# Reading the interface of a minibinder against a Streptomyces DUF4232 protein

The target is a DUF4232 domain-containing protein from Streptomyces, possibly one domain of a longer chain.

Target sequence: MTPDASPSVPLQPQRGCPPSGVRFGTGPVSAAMGLRAMTLTVTNCSAEPYELKGYPSVTVLDEAGAPLEAVRTAEGTDEVSMAPEDPGPEPLTLAPGETAGAGLYWRMAVEKGTFLRVAPREGDDVTTVRAEDYLDIGPENVLGTTAWTRTP

The binder is a helical minibinder of 80 residues, starting from this sequence: HHYSEKDVIKLIKILLTIILNVKEFLEDPASRASEAIRQFLINKAKEAEKKMKKVKKDFPEIMEIMLKIVEILLKILKSQ

Folding the sequences together gives this model.
Amino acid sequence: MTPDASPSVPLQPQRGCPPSGVRFGTGPVSAAMGLRAMTLTVTNCSAEPYELKGYPSVTVLDEAGAPLEAVRTAEGTDEVSMAPEDPGPEPLTLAPGETAGAGLYWRMAVEKGTFLRVAPREGDDVTTVRAEDYLDIGPENVLGTTAWTRTP
Amino acid sequence: HHYSEKDVIKLIKILLTIILNVKEFLEDPASRASEAIRQFLINKAKEAEKKMKKVKKDFPEIMEIMLKIVEILLKILKSQ
């Protein structure tokens, strides 16, 4: 007998949750006037609260898994023309199952980003996620990032 | 001071990027109404032009062709 979750049983981690306790995903790429936007998400798939603050660590990778060397990632969006303002980091705690998002912004270019090497912040262990849509990025582009915010 | 084929390939990608951006600019009325986007594209084209002139010493024939393309793109952007 294996009952599903009940009030008397501690919360179970979601299936396939990495040892880090979090799982990353992306949304689709949206586009207007040469600006591109994509949401990077992090979900607390553990049974414990997860503390989060600051900016994601993101490196754009090509189809072979190699970094696009001429693409720099920046905290904030000031270097990406027409991108929305970044309100800046605030500490947040993700309850089990909760998700935070960060905006990724860039100007369209002619190389192809297929994967993102990501971490909740610089210095944390990295993992690789396949972007839902390819990033049309390239030499001398900047990938702007917003700070993490909770998504309802 | 010697540029390589890798530098030429990088400049080709930059030029293609500018062409793509000018195409979207011309096709989108909201973009054409934006002085900020027009000036951004002019600046990117001028930056590319400066780099092409430096590389031209090592690769004169292909840079001359690319510079003619940039000149046309700048005329298009400035006529808007």
């Amino acid at each position: 007998m294996t009952p599903d979750a009940s009030p008397s049983v501690p919360l179970q981690p979601q299936r396939g949750c990495p040892p880090s306790g979090v799982r990353f995903g992306t949304g689709p790429v949206s586009a207007a006037m040469g600006l591109r936007a994509m949401t990077l998400t992090v979900t607390n798939c553990s049974a414990e609260p997860y503390e989060l603050k600051g900016y994601p660590s993101v490196t754009v990778l090509d189809e072979a898994g190699a970094p696009l060397e001429a693409v720099r990632t920046a905290e904030g969006t000031d270097e990406v023309s027409m991108a929305p303002e970044d309100p800046g980091p605030e500490p947040l705690t993700l309850a089990p199952g909760e998700t935070a998002g960060a905006g990724l912004y860039w100007r369209m270019a002619v190389e192809k980003g297929t994967f993102l090497r990501v971490a909740p912040r610089e210095g944390d262990d990295v993992t690789t996620v396949r972007a839902e849509d390819y990033l049309d990025i390239g030499p001398e582009n900047v990938l702007g990032t917003t700070a993490w915010t909770r998504t309802p | 001071h010697h540029y390589s084929e890798k530098d030429v390939i990088k400049l080709i990608k930059i030029l293609l990027t500018i062409i793509l951006n000018v195409k979207e600019f011309l096709e989108d009325p909201a973009s054409r109404a934006s002085e900020a986007i027009r000036q951004f594209l002019i600046n990117k084209a001028k930056e590319a032009e400066k780099k092409m002139k430096k590389v031209k010493k090592d690769f004169p024939e292909i840079m001359e062709i690319m510079l003619k393309i940039v000149e046309i793109l700048l005329k298009i952007l400035k006529s808007q």

The site consists mostly of target loops, which carry M33, S81, M82, M108 to V110, P139 and E140, while strands supply R107 and E111. The binder meets it mainly with helices 1 and 3. All structures and binding outcomes here come from computation, and none from experiment.

Each mutant is built from and compared with the reference, the best design so far, which at first is the starting design. Mutations always name binder residues.

## F40Y

Q: What does adding a hydroxyl to this helix 3 ring do?

A: It is predicted to boost binding greatly. Tyrosine rests against target S81 and R107 just as phenylalanine does, and its polar tip may better suit those polar neighbours. Elsewhere, binder A30 gains contact with target M33, and binder N21 stops packing against target M108. This mutant becomes the reference.

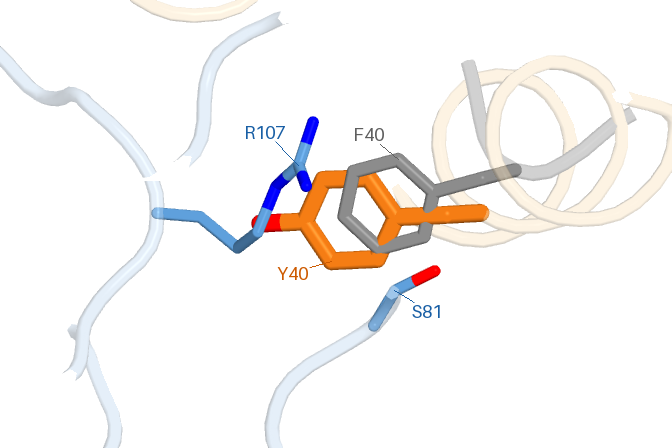
F40Y beside target S81 and R107, with the old side chain in gray, the new one in orange and target residues in blue. These views use one predicted model apiece and draw its polar contacts as dashes; the text follows the consensus of the predictions, so the two can differ.

## I14M and S31D

Q: How does methionine in helix 1 fare alongside aspartate in helix 2?

A: The pair is predicted to be very harmful and is dropped. In the reference, binder I14 lies against target E140, while binder S31 only grazes target M33. The mutant cannot be placed reliably on the target, so contacts cannot show whether the more flexible chain or the new charge is responsible.

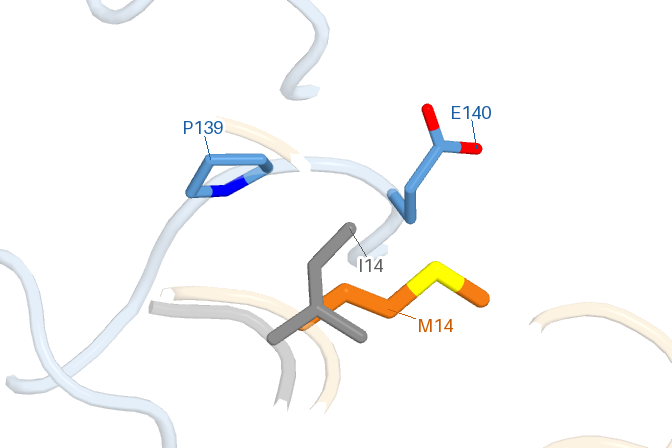
I14M with target P139 and E140.

## K13R and S34M

Q: What happens when lysine becomes arginine and a loop serine becomes methionine?

A: The predicted effect is strongly negative, and the reference stands. Binder K13 lies along target V110, E111 and P139, forming a salt bridge with E111; binder S34 hardly reaches target M82. No dependable complex emerges for the mutant. Since the charge is preserved, size or shape at either position may be the problem.

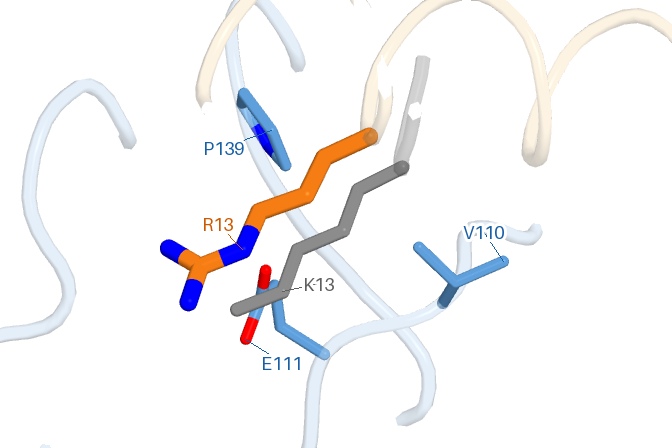
K13R with target V110, E111 and P139.

## E24K and A36I

Q: What follows from a charge reversal in helix 1 and added bulk in helix 3?

A: Together they are predicted to diminish binding sharply, so neither is kept. Binder E24 contacts target M108 and hydrogen-bonds to the backbone of target G34, while binder A36 brushes target S81 and M82. The mutant's placement is uncertain. Lysine cannot accept a hydrogen bond as glutamate does, and isoleucine may crowd the target loop.

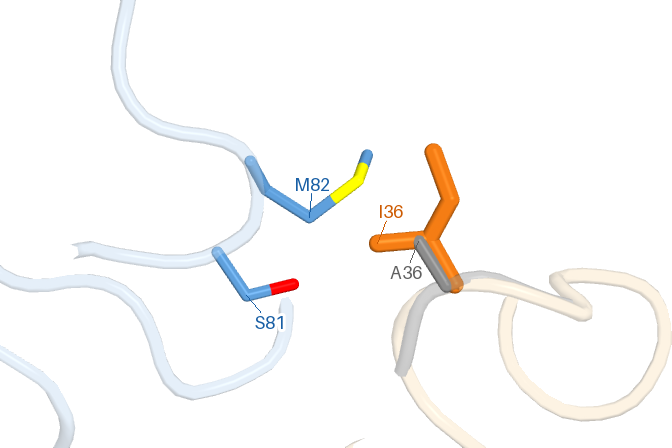
A36I laid onto the reference pose, near target S81 and M82.

## K10F and I37V

Q: How does trading a lysine for a ring, while trimming an isoleucine, affect the design?

A: The combination is predicted to be helpful. Binder F10 gives up lysine's salt bridge to target E140, but still packs against P139 and E140 and also reaches target A70. Binder V37 keeps target M82 and loses M33, while binder N21 regains its packing against target M108. Broader nonpolar contact at position 10 is a plausible explanation, though the two mutations arrive together. Both enter the reference.

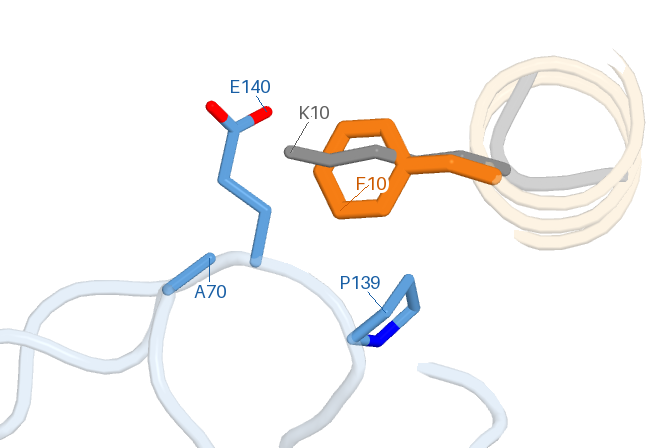
K10F with target A70, P139 and E140.

## L20F and N21M

Q: What do larger hydrophobic residues do at these adjacent helix 1 positions?

A: They are predicted to be highly harmful and are set aside. Binder L20 lightly touches target M108 and V110, and binder N21 hydrogen-bonds to the backbone of target M108. The mutant has no reliable binding geometry. Methionine lacks the amide for that bond, and phenylalanine may be too bulky.

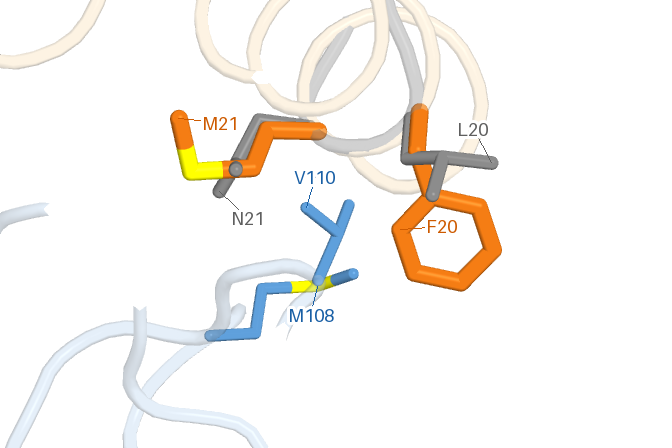
L20F and N21M superimposed on the reference pose, with target M108 and V110.

## F10R and S31A

Q: What if position 10 turns positive again while position 31 loses its hydroxyl?

A: The predicted effect is negative, so F10 and S31 stay. Binder R10 forms a salt bridge with target E140 and keeps P139, but loses A70. Binder A31 skims target M33 as serine does, while binder A30 loses its contact there. This hints that nonpolar coverage matters more than charge pairing at position 10, although S31A may contribute.

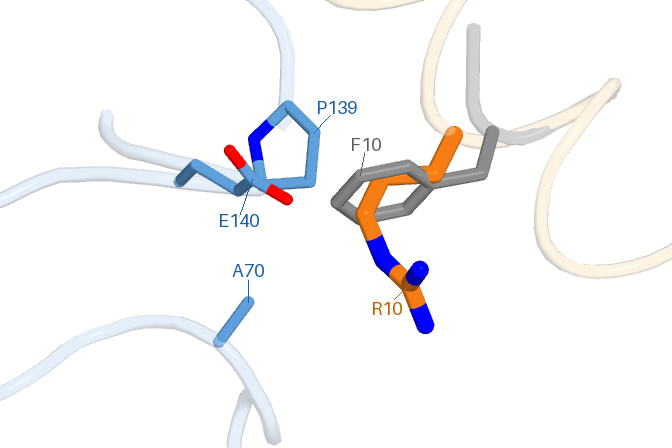
F10R with target A70, P139 and E140.

## Y40K

Q: How does lysine compare with tyrosine at position 40?

A: Lysine is predicted to diminish binding severely, and tyrosine remains. The ring's packing against target S81 and R107 gives way to a complex that cannot be modelled with confidence. Lysine offers no flat face and would probably bring a positive charge near that arginine.

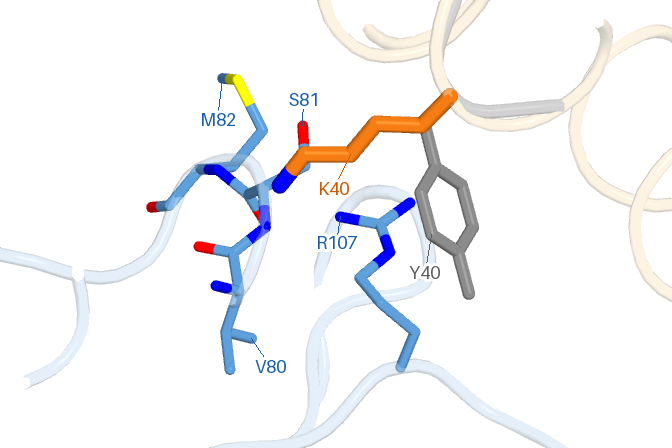
Y40K laid onto the reference pose, with target V80, S81, M82 and R107.

## Y40G

Q: What happens with no side chain at position 40?

A: Glycine is predicted to be very harmful too, and is not kept. No side chain remains to cover target S81 and R107, and the binder finds no convincing placement. As glycine adds no charge, losing the ring may explain both results, though glycine can also loosen a helix.

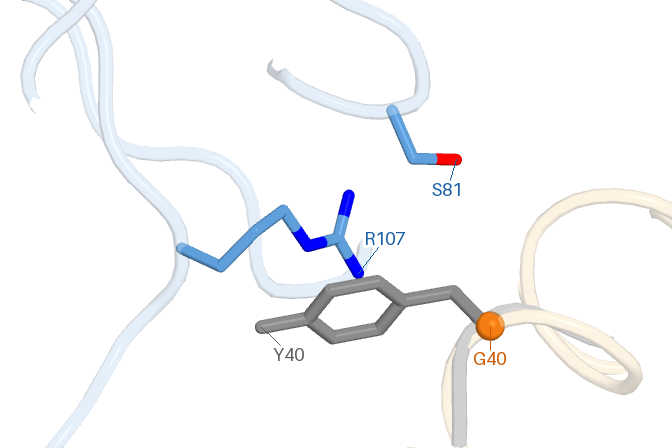
Y40G superimposed on the reference pose, with target S81 and R107.

## N21V

Q: What does swapping this asparagine for a similarly sized nonpolar residue do?

A: The swap has a large negative predicted effect, so N21 stays. Asparagine both packs against target M108 and bonds to its backbone, whereas the valine mutant has no trustworthy pose. Valine's side chain cannot form hydrogen bonds, so this single mutation suggests that the backbone bond is an important anchor.

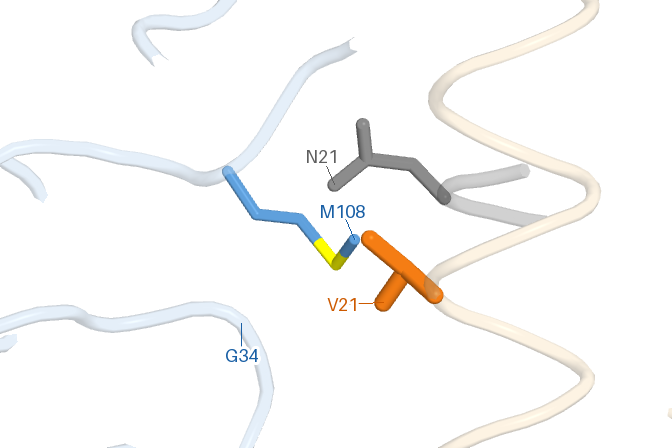
N21V with target G34 and M108.

## L16S and V37Y

Q: How does a smaller residue in helix 1 combine with a larger one in helix 3?

A: This pair is predicted to boost binding. Binder position 16 only grazes target V110, whether leucine or serine. Binder V37 contacts just target M82, but Y37 spans M33, M82 and R107, and aromatic rings generally pair well with methionine and arginine. Binder L20 also settles against target M108, while binder A30 loses target M33. Both mutations are carried forward.

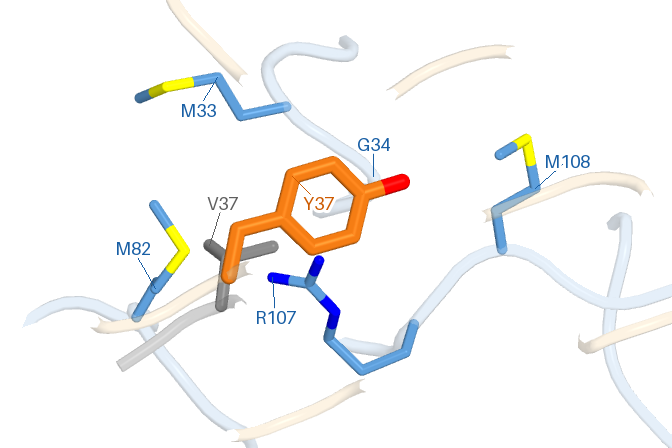
V37Y with target M33, G34, M82, R107 and M108.

## N21L and E24N

Q: What results from leucine at position 21 and asparagine at position 24?

A: The mutant is predicted to be highly harmful and leaves the reference unchanged. Binder N21 and E24 both lean on target M108, and their replacements yield no reliable complex. Like valine and methionine, leucine cannot reproduce the backbone hydrogen bond of N21. That is a likely cause, but shortening and neutralizing E24 may add to it.

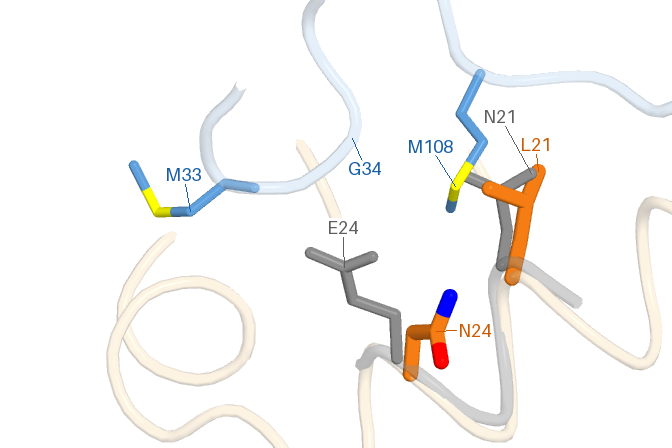
N21L and E24N laid onto the reference pose, with target M33, G34 and M108.

## K13R and T17Y

Q: What do arginine and tyrosine do on successive turns of helix 1?

A: They are predicted to diminish binding greatly and are discarded. Binder R13 keeps the salt bridge to target E111. Binder T17 touches target A109 and bonds to the backbone of V110; Y17 instead bonds to target R107 and lies against R107, M108 and P139.

New polar links join binder N21, E24 and S31 to target R107, R36 and M33, respectively. However, binder F10 loses target A70, P139 and E140. The added bulk may shift the helix, costing more than the new bonds return.

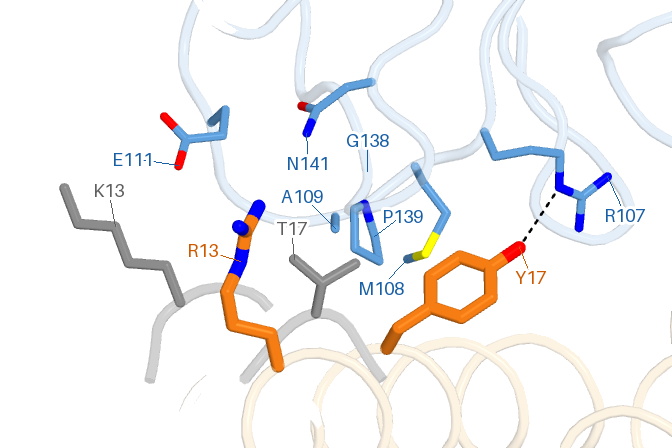
T17Y and K13R with target R107, M108, A109, E111 and P139 among the surrounding residues.

## Y37L and K51H

Q: How does helix 3 respond to leucine at 37 and histidine at 51?

A: The predicted effect is strongly negative, and neither is retained. Binder Y37 covers target M33, M82 and R107, and binder K51 forms a salt bridge with target E140. The mutant's pose is unresolved. Leucine has less reach, and histidine is shorter than lysine and mostly neutral, so either interaction could suffer.

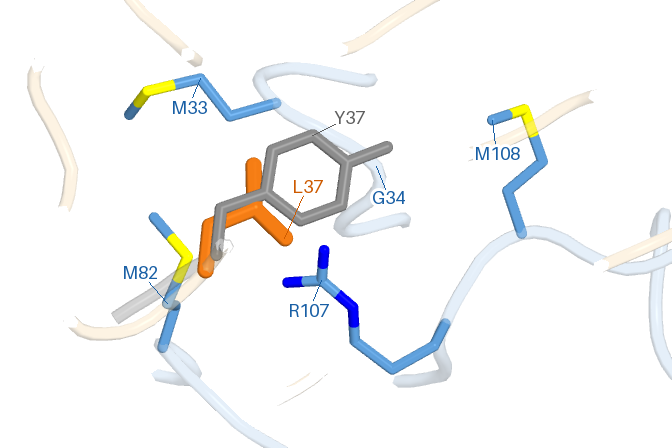
Y37L superimposed on the reference pose, with target M33, G34, M82, R107 and M108.

## Y37V

Q: What if position 37 returns to valine while S16 stays?

A: The reversal is predicted to be very harmful, so Y37 remains. Valine touches target M33 and M82 but misses R107. Binder F10 also loses target A70, although binder E24 gains a salt bridge with target R36. Because this isolates position 37, it points to tyrosine as the source of the gain from L16S and V37Y.

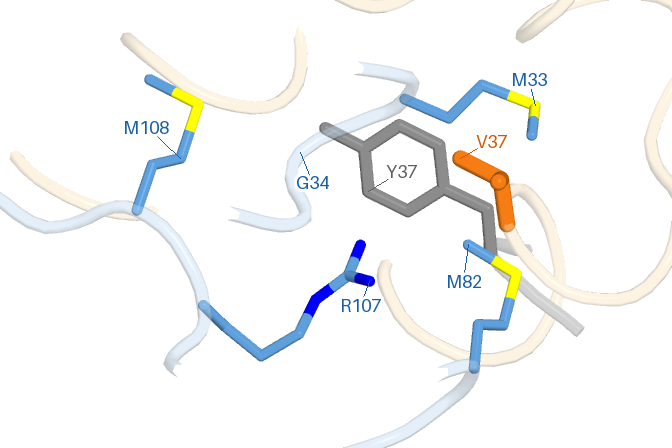
Y37V with target M33, G34, M82, R107 and M108.

## A30E

Q: What does a longer, acidic side chain do here in helix 2?

A: It is predicted to be harmless, with essentially no change, and the reference keeps alanine. Glutamate rests against target M33, which alanine scarcely reaches. Binder E24 gains a hydrogen bond to the backbone of target M33, while binder I14 loses target P139. These shifts may offset one another.

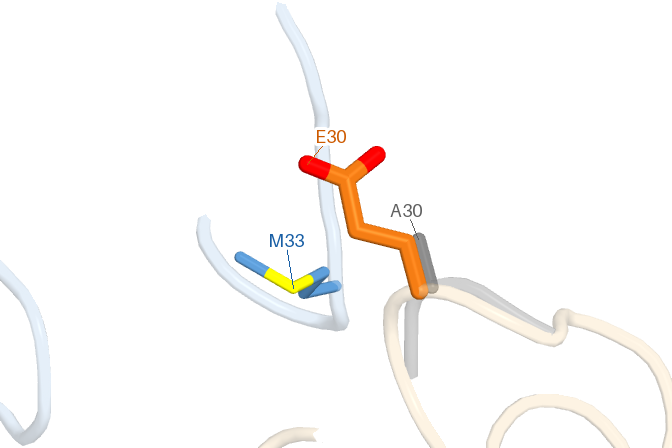
A30E with target M33.

## L20P and Y37F

Q: What comes of putting proline in helix 1 and removing the hydroxyl at position 37?

A: These mutations are predicted to diminish binding steeply and are dropped. Binder L20 contacts target M108, and binder Y37 meets target M33, M82 and R107; the mutant cannot be positioned confidently. Proline tends to break helices and is the likelier cause, but the value of the hydroxyl is not tested separately.

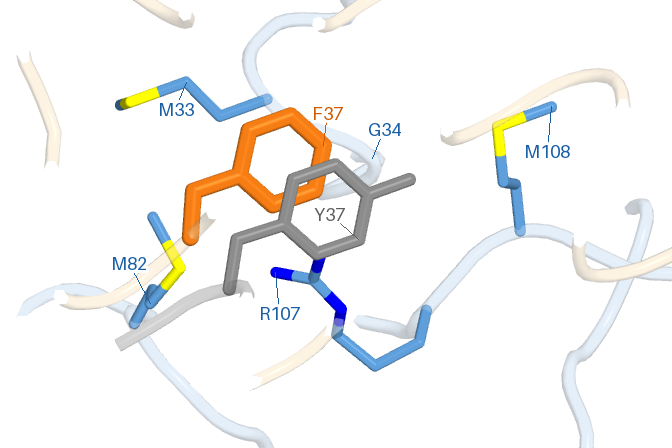
Y37F with target M33, G34, M82, R107 and M108.

## K13H and T17F

Q: How do rings fare at positions 13 and 17?

A: Their predicted effect is strongly negative, so the reference holds. No credible complex is obtained. Histidine probably weakens the salt bridge that binder K13 makes with target E111, and phenylalanine cannot replace the bond from binder T17 to the backbone of target V110. Either loss could account for the result.

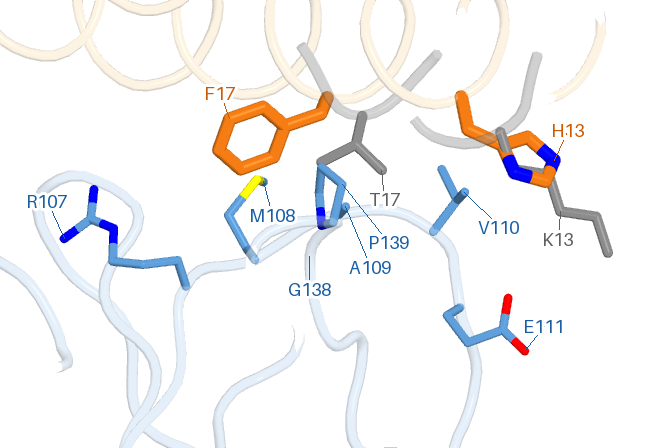
T17F and K13H with target R107 to E111, G138 and P139.

## S34I

Q: What happens when this loop serine becomes isoleucine?

A: The mutation is predicted to be harmful, and serine stays. Isoleucine presses against target M33 and M82, which serine only brushes, but binder A36 loses its contact with M82. The branched side chain may disturb the loop or displace the start of helix 3.

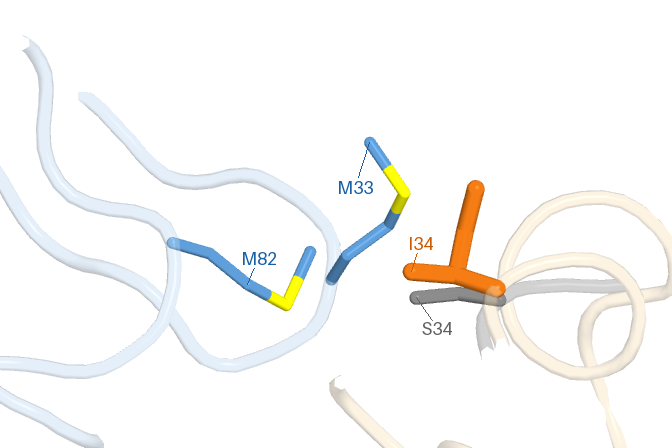
S34I with target M33 and M82.

## The design with K10F, L16S, I37Y and F40Y

The best design overall is the reference established by L16S and V37Y. It has a confidently modelled interface and is predicted to bind far better than the start.

Final sequence: HHYSEKDVIFLIKILSTIILNVKEFLEDPASRASEAYRQYLINKAKEAEKKMKKVKKDFPEIMEIMLKIVEILLKILKSQ

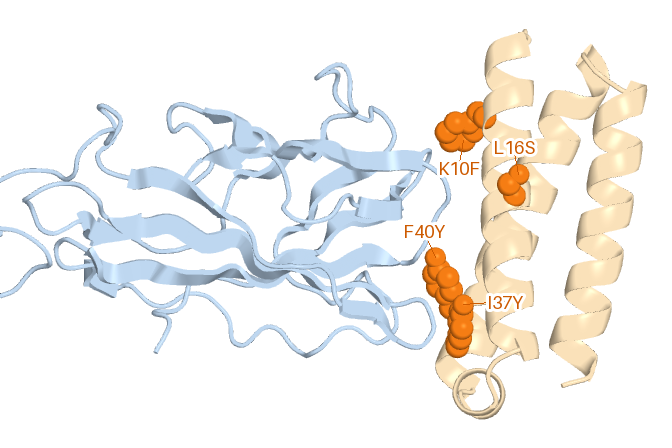
The whole final complex, with the target in pale blue, the binder in pale orange and side chains that differ from the start as orange spheres.

## What this target wants from a binder

The predictions favor aromatic side chains on helix 3: tyrosine at 37 across target M33, M82 and R107, and tyrosine at 40 against target S81 and R107. They also lean toward phenylalanine at binder position 10, over target A70, P139 and E140, although that evidence comes from paired mutations.

The favored designs keep compact polar residues facing the target backbone, with binder T17 bonding to target V110 and binder N21 to target M108. Binder lysines 13 and 51 pair with target E111 and E140, and binder I14 and L20 add nonpolar packing. Of these residues, only N21 is tested alone.

The predictions argue against removing the ring at 37 or 40, making 21 nonpolar, or placing isoleucine at 34. Paired mutations also caution against rings at 17, proline at 20 and replacing K13. A new contact is best judged together with the contacts it displaces.